User: The target is large ribosomal subunit protein uL18 from Bacteroides fragilis: MTTKIERRIKIKYRVRNKVSGTAARPRMSVFRSNKQIYVQIIDDLSGKTLAAASSLGMTEKLPKKEVAAKVGEIIAKKAQEAGITTVVFDRNGYLYHGRVKEVADAARNGGLKF

The starting antibody Fv, numbered sequentially along each chain, is VH: QVQLQESGPGLVKPSETLSLTCTVSGFPVDMAFWHWVRQAPGKGLEWLGVIFVNERTKYNTPFTSRLTISVDTSKNQFSLKLSSVTAADTAVYYCARSGEFGFEHWGQGTLVTVSS VL: EIVLTQSPDFQSVTPKEKVTITCRASQSISFFLHWYQQKPDQSPKLLIKHATTLESGIPSRFSGSGSGTDFTLTINSLEAEDAATYYCQQDRSTPYTFGQGTKLEIK

Structure prediction before any mutation:
């Protein structure tokens, strides 16, 4: 029989098993829509977005994978200049290929460790 | 919609500290990167430094020992303090916001003169 | 430190002509190059971001090109109100730096 306390412990475990970021190792989260890609670096303890990059406002006609790579390069630059070198990658349930992989590869090539 | 306004004394004596505040409206100060840029009369633009969301700072090399940039989230402001000023620090001082793309928003600038 | 060198320093230009301003970086900055316009007694205004992307509200006669170390701002058909000083700026790495500026005058 599940008590209220046991149910809270299960919920807390599931929250802990989600990718979670701290100030020392913040979470790099990727969101993807049909037209855009967004990346945030988040300190989940403080609730602050420490850096962000997106394809919003990029008017060039480029393959979506090239746009994703540019976004990855931008977020790596912003993170490292703010003193963030190591992140925990959160692909938000997206498969690790296509545009999500391009962001991750570009961010690693830009010097982020994850 | 986003607006930045510099404020502070227009005249500072040599060896004293130049202190400026940028008041931000239309955007939370703890959600972007904030910069100070200056322009000496008749000269080009010079980047002074930045404060990031985590309040880490980066300063241009000549200013590392004299410059402090800080943020006050309760007033939605960020500020500049430049110590030990000389006549070479006379300039128009701009505050600026960067998000994803360059300096998207600028204050109107404030002239600070360093003179006895 | 990444040095940005603009060319020319000054140009006197007839309206309707095509104007080209170059910016050369001392090392590769990828696409992390932005262009600004500054009119007398005004704040700088972002024109082109990330080398090639036109900022919202900027006339289509302005365009940017290049990557790596060599970048170009083009004004396809100069208007009288384009008389200003133009700066390139890199944010690839700190310290962020500006070019020395290019002053355009009409005539």

Model: Every structure and outcome here is a computed prediction, not a measurement.

User: Pick the word for binding with VL F31D: stronger or weaker?

Model: Much weaker, as predicted. VL Phe31 in CDR-L1 lies against Lys70, Glu73 and Ile74 on a target helix. With aspartate, no reliable binding arrangement emerges. It probably sacrifices nonpolar contact while putting a negative charge beside Glu73.

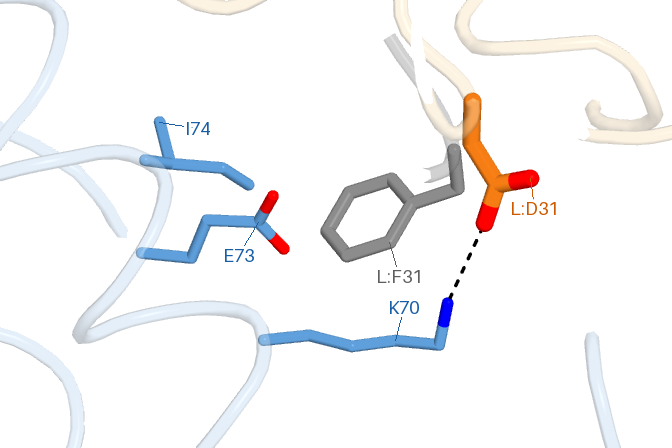
VL F31D beside target Lys70, Glu73 and Ile74, with the old side chain gray, the new one orange and target residues blue. Only one of the repeated predictions is pictured each time, with dashes for its possible hydrogen bonds; the description keeps to bonds found in a majority of the models.

User: Should I worry that VL F31Y might wreck binding?

Model: Yes, binding is predicted to worsen sharply. Tyrosine keeps the ring, yet the antibody's placement again becomes uncertain. Perhaps the added hydroxyl fits poorly against that helix.

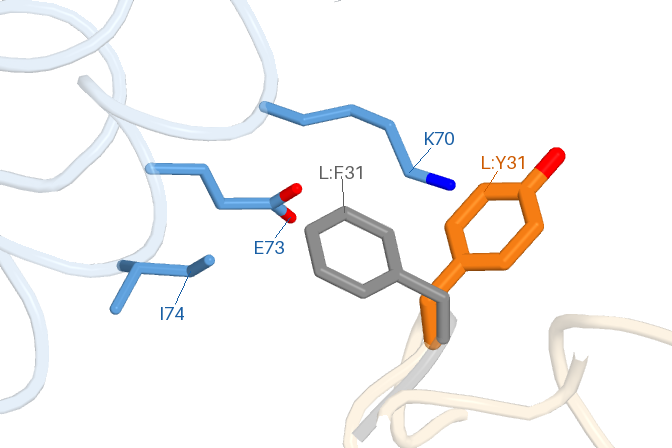
VL F31Y beside target Lys70, Glu73 and Ile74.

User: Does VL T53S outperform the parent sequence?

Model: Yes, by a wide predicted margin. In CDR-L2, threonine rests against target Met58, whereas serine hydrogen-bonds to Glu60 in the same loop. VL Lys49 also gains contact with target Gly57, and the VL Leu54 backbone bonds to target Thr59, although VH Phe101 leaves Met58. Dropping a methyl group may let the loops settle together. This design becomes the parent sequence.

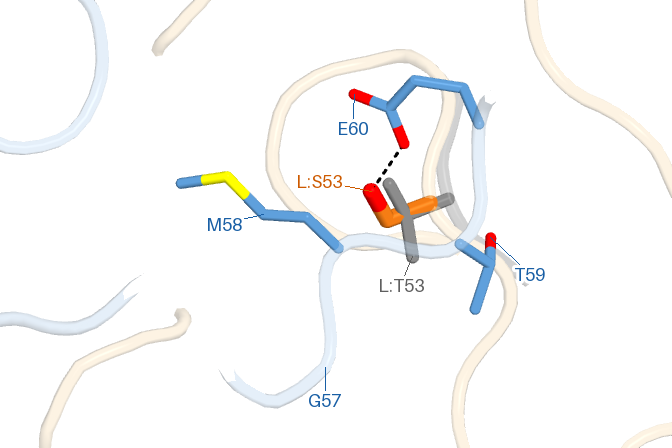
VL T53S beside target Gly57, Met58, Thr59 and Glu60.

User: Can I order VH R56K + VL S30D without losing binding?

Model: No, expect a steep drop. In the parent sequence, VH Arg56 touches target Gly83 and VL Ser30 hydrogen-bonds to target Glu73. This design has no dependable docked structure. Repulsion between aspartate and Glu73 is plausible, but either swap could be responsible.

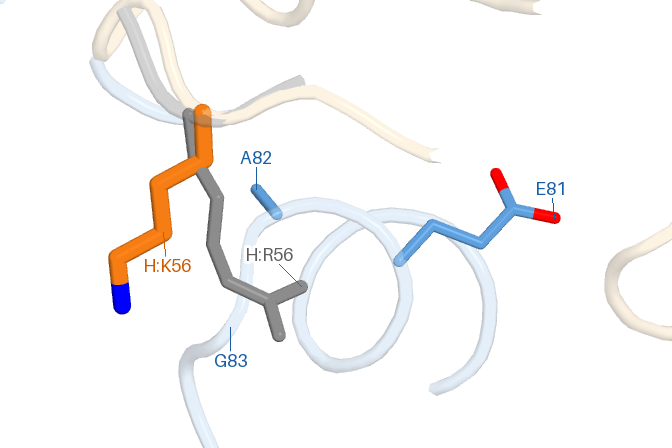
VH R56K beside target Glu81, Ala82 and Gly83.

User: Is binding stronger or weaker with VH V53W?

Model: Far weaker in the prediction. Valine in CDR-H2 sits against target strand residues Lys48 and Leu50. Tryptophan keeps Leu50 and reaches Ala82 and Ile84, but loses Lys48. Its bulk may disturb how the loop sits.

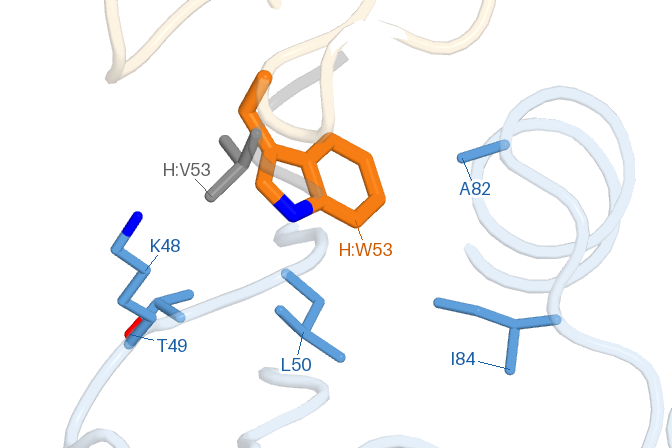
VH V53W among target Lys48, Leu50, Ala82 and Ile84.

User: I'm worried about VH R56L + VL F31V. Should I be?

Model: Yes, predicted binding is much worse. The swaps replace the arginine touching target Gly83 and the ring on the target helix, and the complex cannot be modelled with confidence. The other VL Phe31 swaps make the missing ring a suspect, though this pair doesn't isolate it.

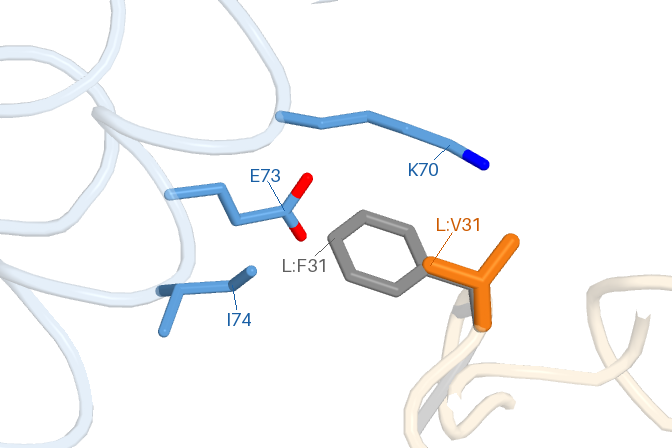
VL F31V, laid onto the earlier design's pose, beside target Lys70, Glu73 and Ile74.

User: Does VH G99A beat the parent sequence?

Model: No, it is predicted to underperform badly. This CDR-H3 position keeps its backbone hydrogen bond to target Lys78. However, target Lys48 loses both its salt bridge with VH Asp30 and its contact with VH Val53, and VH Glu100 comes off target Ala53. Even one added methyl may shift the neighbouring loops.

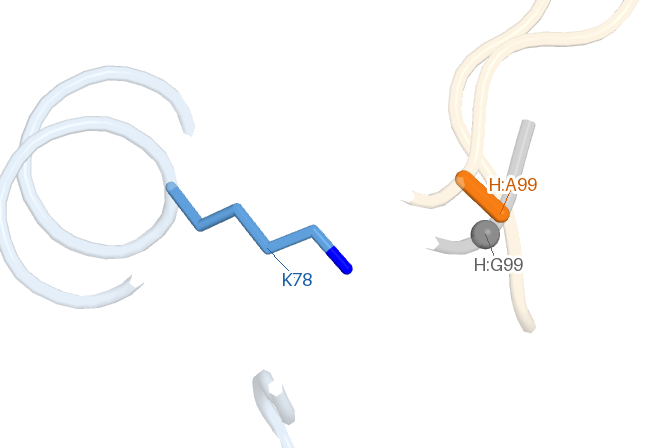
VH G99A beside target Lys78.

User: Can I order VL T94L and keep binding?

Model: Yes, binding is expected to improve. Threonine in CDR-L3 only grazes target Glu81, while leucine nestles against it, probably by reaching the nonpolar stem of that side chain. The hydrogen bond from VL Thr52 to target Glu60 is lost. This design becomes the parent sequence.

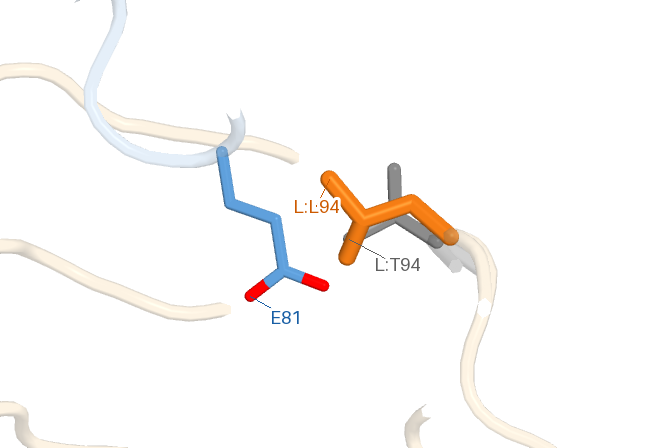
VL T94L beside target Glu81.

User: Stronger or weaker with VH S98E?

Model: Neither; predicted binding is about equal. Serine in CDR-H3 has no consistent target contact, and glutamate just brushes target Lys78. The VH Glu100 backbone gains a bond to Lys78, VH Phe101 meets target Ile74, and VL Thr52 regains target Glu60. These additions bring no clear benefit, so the parent sequence stays.

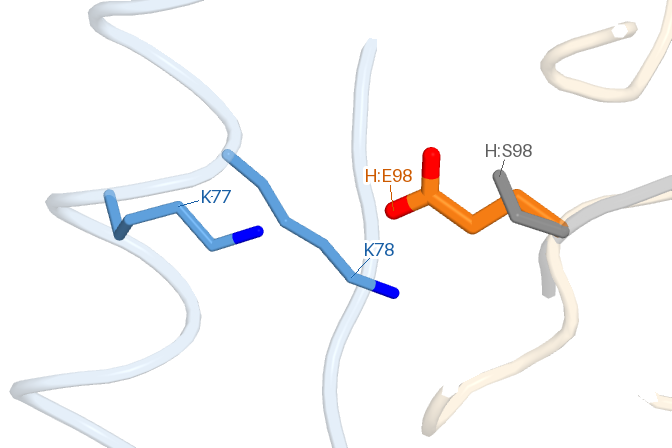
VH S98E near target Lys77 and Lys78.

User: Might VH F33T + VL I29V wreck binding?

Model: No, the pair seems to leave predicted binding alone. VH Phe33 in CDR-H1 lies against target Ala51 and Lys78, contacts that threonine gives up. VL position 29 has no lasting target contact with either side chain. VL Thr52 regains its bond to target Glu60, which might compensate. Neither swap is kept.

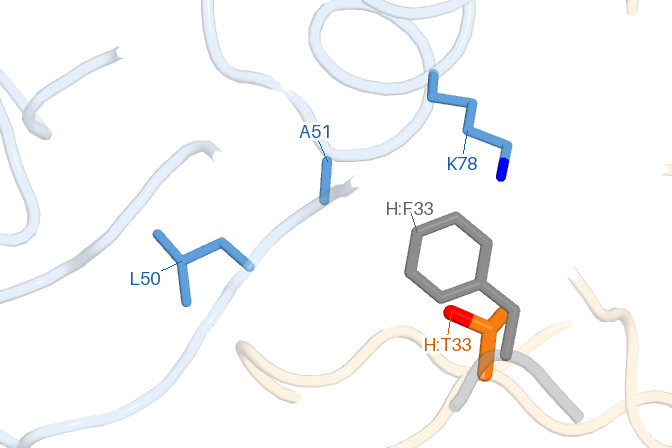
VH F33T near target Leu50, Ala51 and Lys78.

User: Does VL Y96K outperform the parent sequence?

Model: No, they are predicted to perform alike. Tyrosine in CDR-L3 touches and hydrogen-bonds to target Glu81. Lysine makes a salt bridge there instead, and the VL Thr52 bond to target Glu60 returns. But the lysine sits near target Lys77, and VL Asp91 is now near Glu81, so attraction and repulsion may cancel. The swap is set aside.

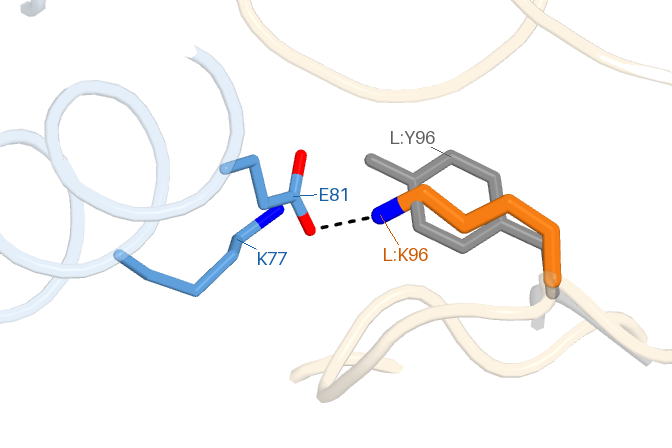
VL Y96K beside target Lys77 and Glu81.

User: Can I order VH N54M without worrying about binding?

Model: No, computed binding falls sharply. Asparagine in CDR-H2 hydrogen-bonds to the backbone of target Ala82, which methionine's side chain cannot mimic. The antibody docks differently, with methionine against the target's Arg8, Ile9, Lys12 and Phe31. Those contacts likely reflect a lost anchor.

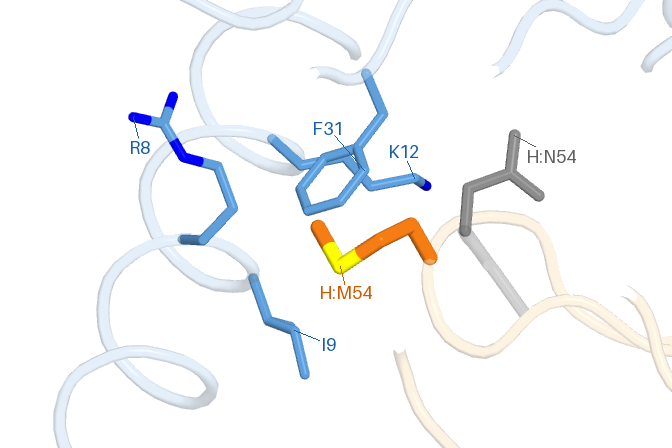
VH N54M, with the old binder laid onto the new pose, near target Arg8, Ile9, Lys12 and Phe31.

User: Which word fits VH S98E + VH F101S: stronger or weaker?

Model: Stronger, by prediction. VH Phe101 only skims target Ser54, Gly57 and Ile74, serine makes no persistent contact, and VH Glu98 brushes target Lys78. Hydrogen bonds form from the VH Glu100 backbone to Lys78, VL Thr52 to target Glu60, and VL Tyr96 to target Lys77, while Glu100 loses its packing against Ser54.

Since S98E alone changes little, F101S seems to matter, by itself or in combination, perhaps by letting CDR-H3 settle. Both swaps enter the parent sequence.

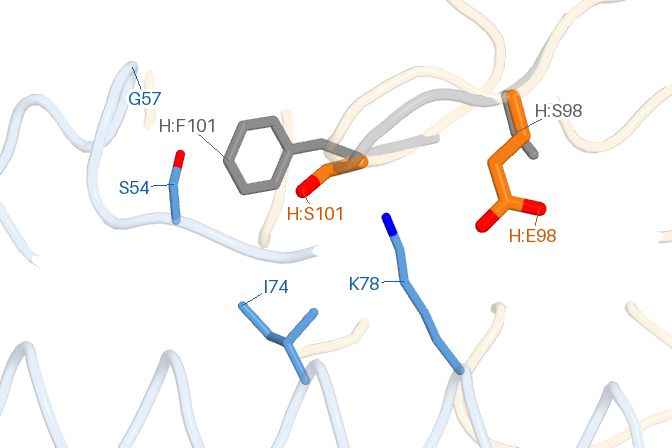
VH S98E + VH F101S near target Ser54, Gly57, Ile74 and Lys78.

User: Should I fear for binding with VH F52Y?

Model: No, modelled binding hardly moves. Either ring in CDR-H2 lies against target Glu81 and Ala82. Tyrosine adds a hydrogen bond to the Glu81 backbone, which may only repay the cost of taking its hydroxyl out of water. The parent sequence keeps phenylalanine.

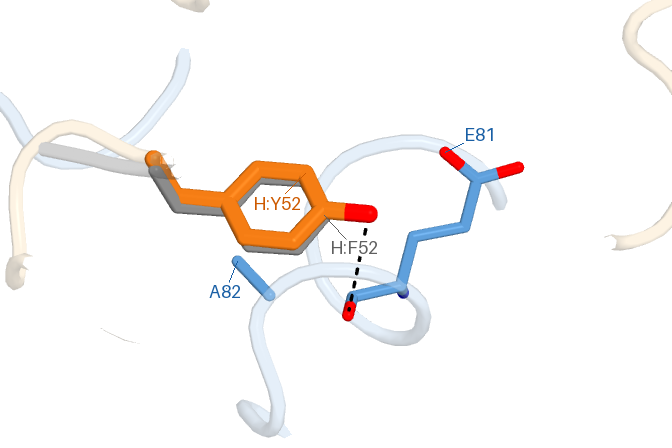
VH F52Y beside target Glu81 and Ala82.

User: Does VH E100Y + VL L54S bind better than the parent sequence?

Model: No, the predictions are about level. VH Glu100 hydrogen-bonds to the side chain and backbone of target Ser54. Tyrosine trades those bonds for packing along target Ala52, Ala53 and Ser54. Backbone bonds from VH position 100 to target Lys78 and VL position 54 to target Thr59 both survive, which may explain the tolerance. Neither swap is carried forward.

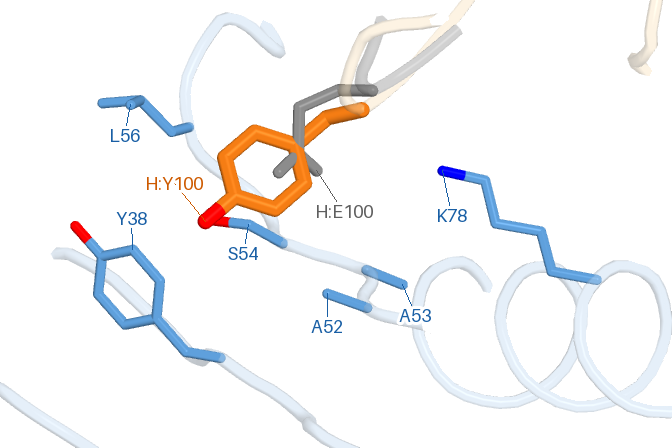
VH E100Y near target Ala52, Ala53, Ser54 and Lys78.

User: Which design ranks best overall?

Model: The one with VH S98E + VH F101S + VL T53S + VL T94L. It has a confidently modelled interface and is predicted to bind far better than the start: VH: QVQLQESGPGLVKPSETLSLTCTVSGFPVDMAFWHWVRQAPGKGLEWLGVIFVNERTKYNTPFTSRLTISVDTSKNQFSLKLSSVTAADTAVYYCAREGESGFEHWGQGTLVTVSS VL: EIVLTQSPDFQSVTPKEKVTITCRASQSISFFLHWYQQKPDQSPKLLIKHATSLESGIPSRFSGSGSGTDFTLTINSLEAEDAATYYCQQDRSLPYTFGQGTKLEIK

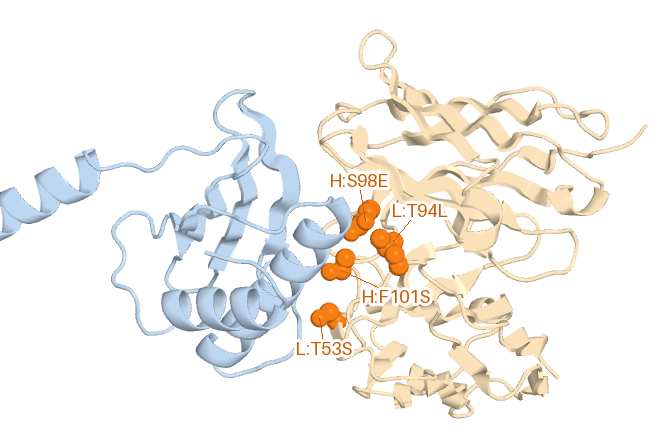
The whole final complex, with the target pale blue, the binder pale orange and side chains that differ from the start as orange spheres.

User: What does this target want from a binder?

Model: The predictions favor phenylalanine at VL 31 against the target helix, compact valine at VH 53 against target Lys48 and Leu50, asparagine at VH 54 for the target Ala82 backbone, and glycine at VH 99 beside target Lys78. They also favor a small, polar serine at VL 53 by the target's Thr59 loop, leucine at VL 94 against target Glu81, and serine at VH 101 together with glutamate at VH 98.

VH 33, 52 and 100 and VL 29, 54 and 96 appear to tolerate the swaps tried. The predictions argue against aspartate or even tyrosine at VL 31, extra bulk at VH 53 or 99, methionine at VH 54, and the pairs VH R56K + VL S30D and VH R56L + VL F31V.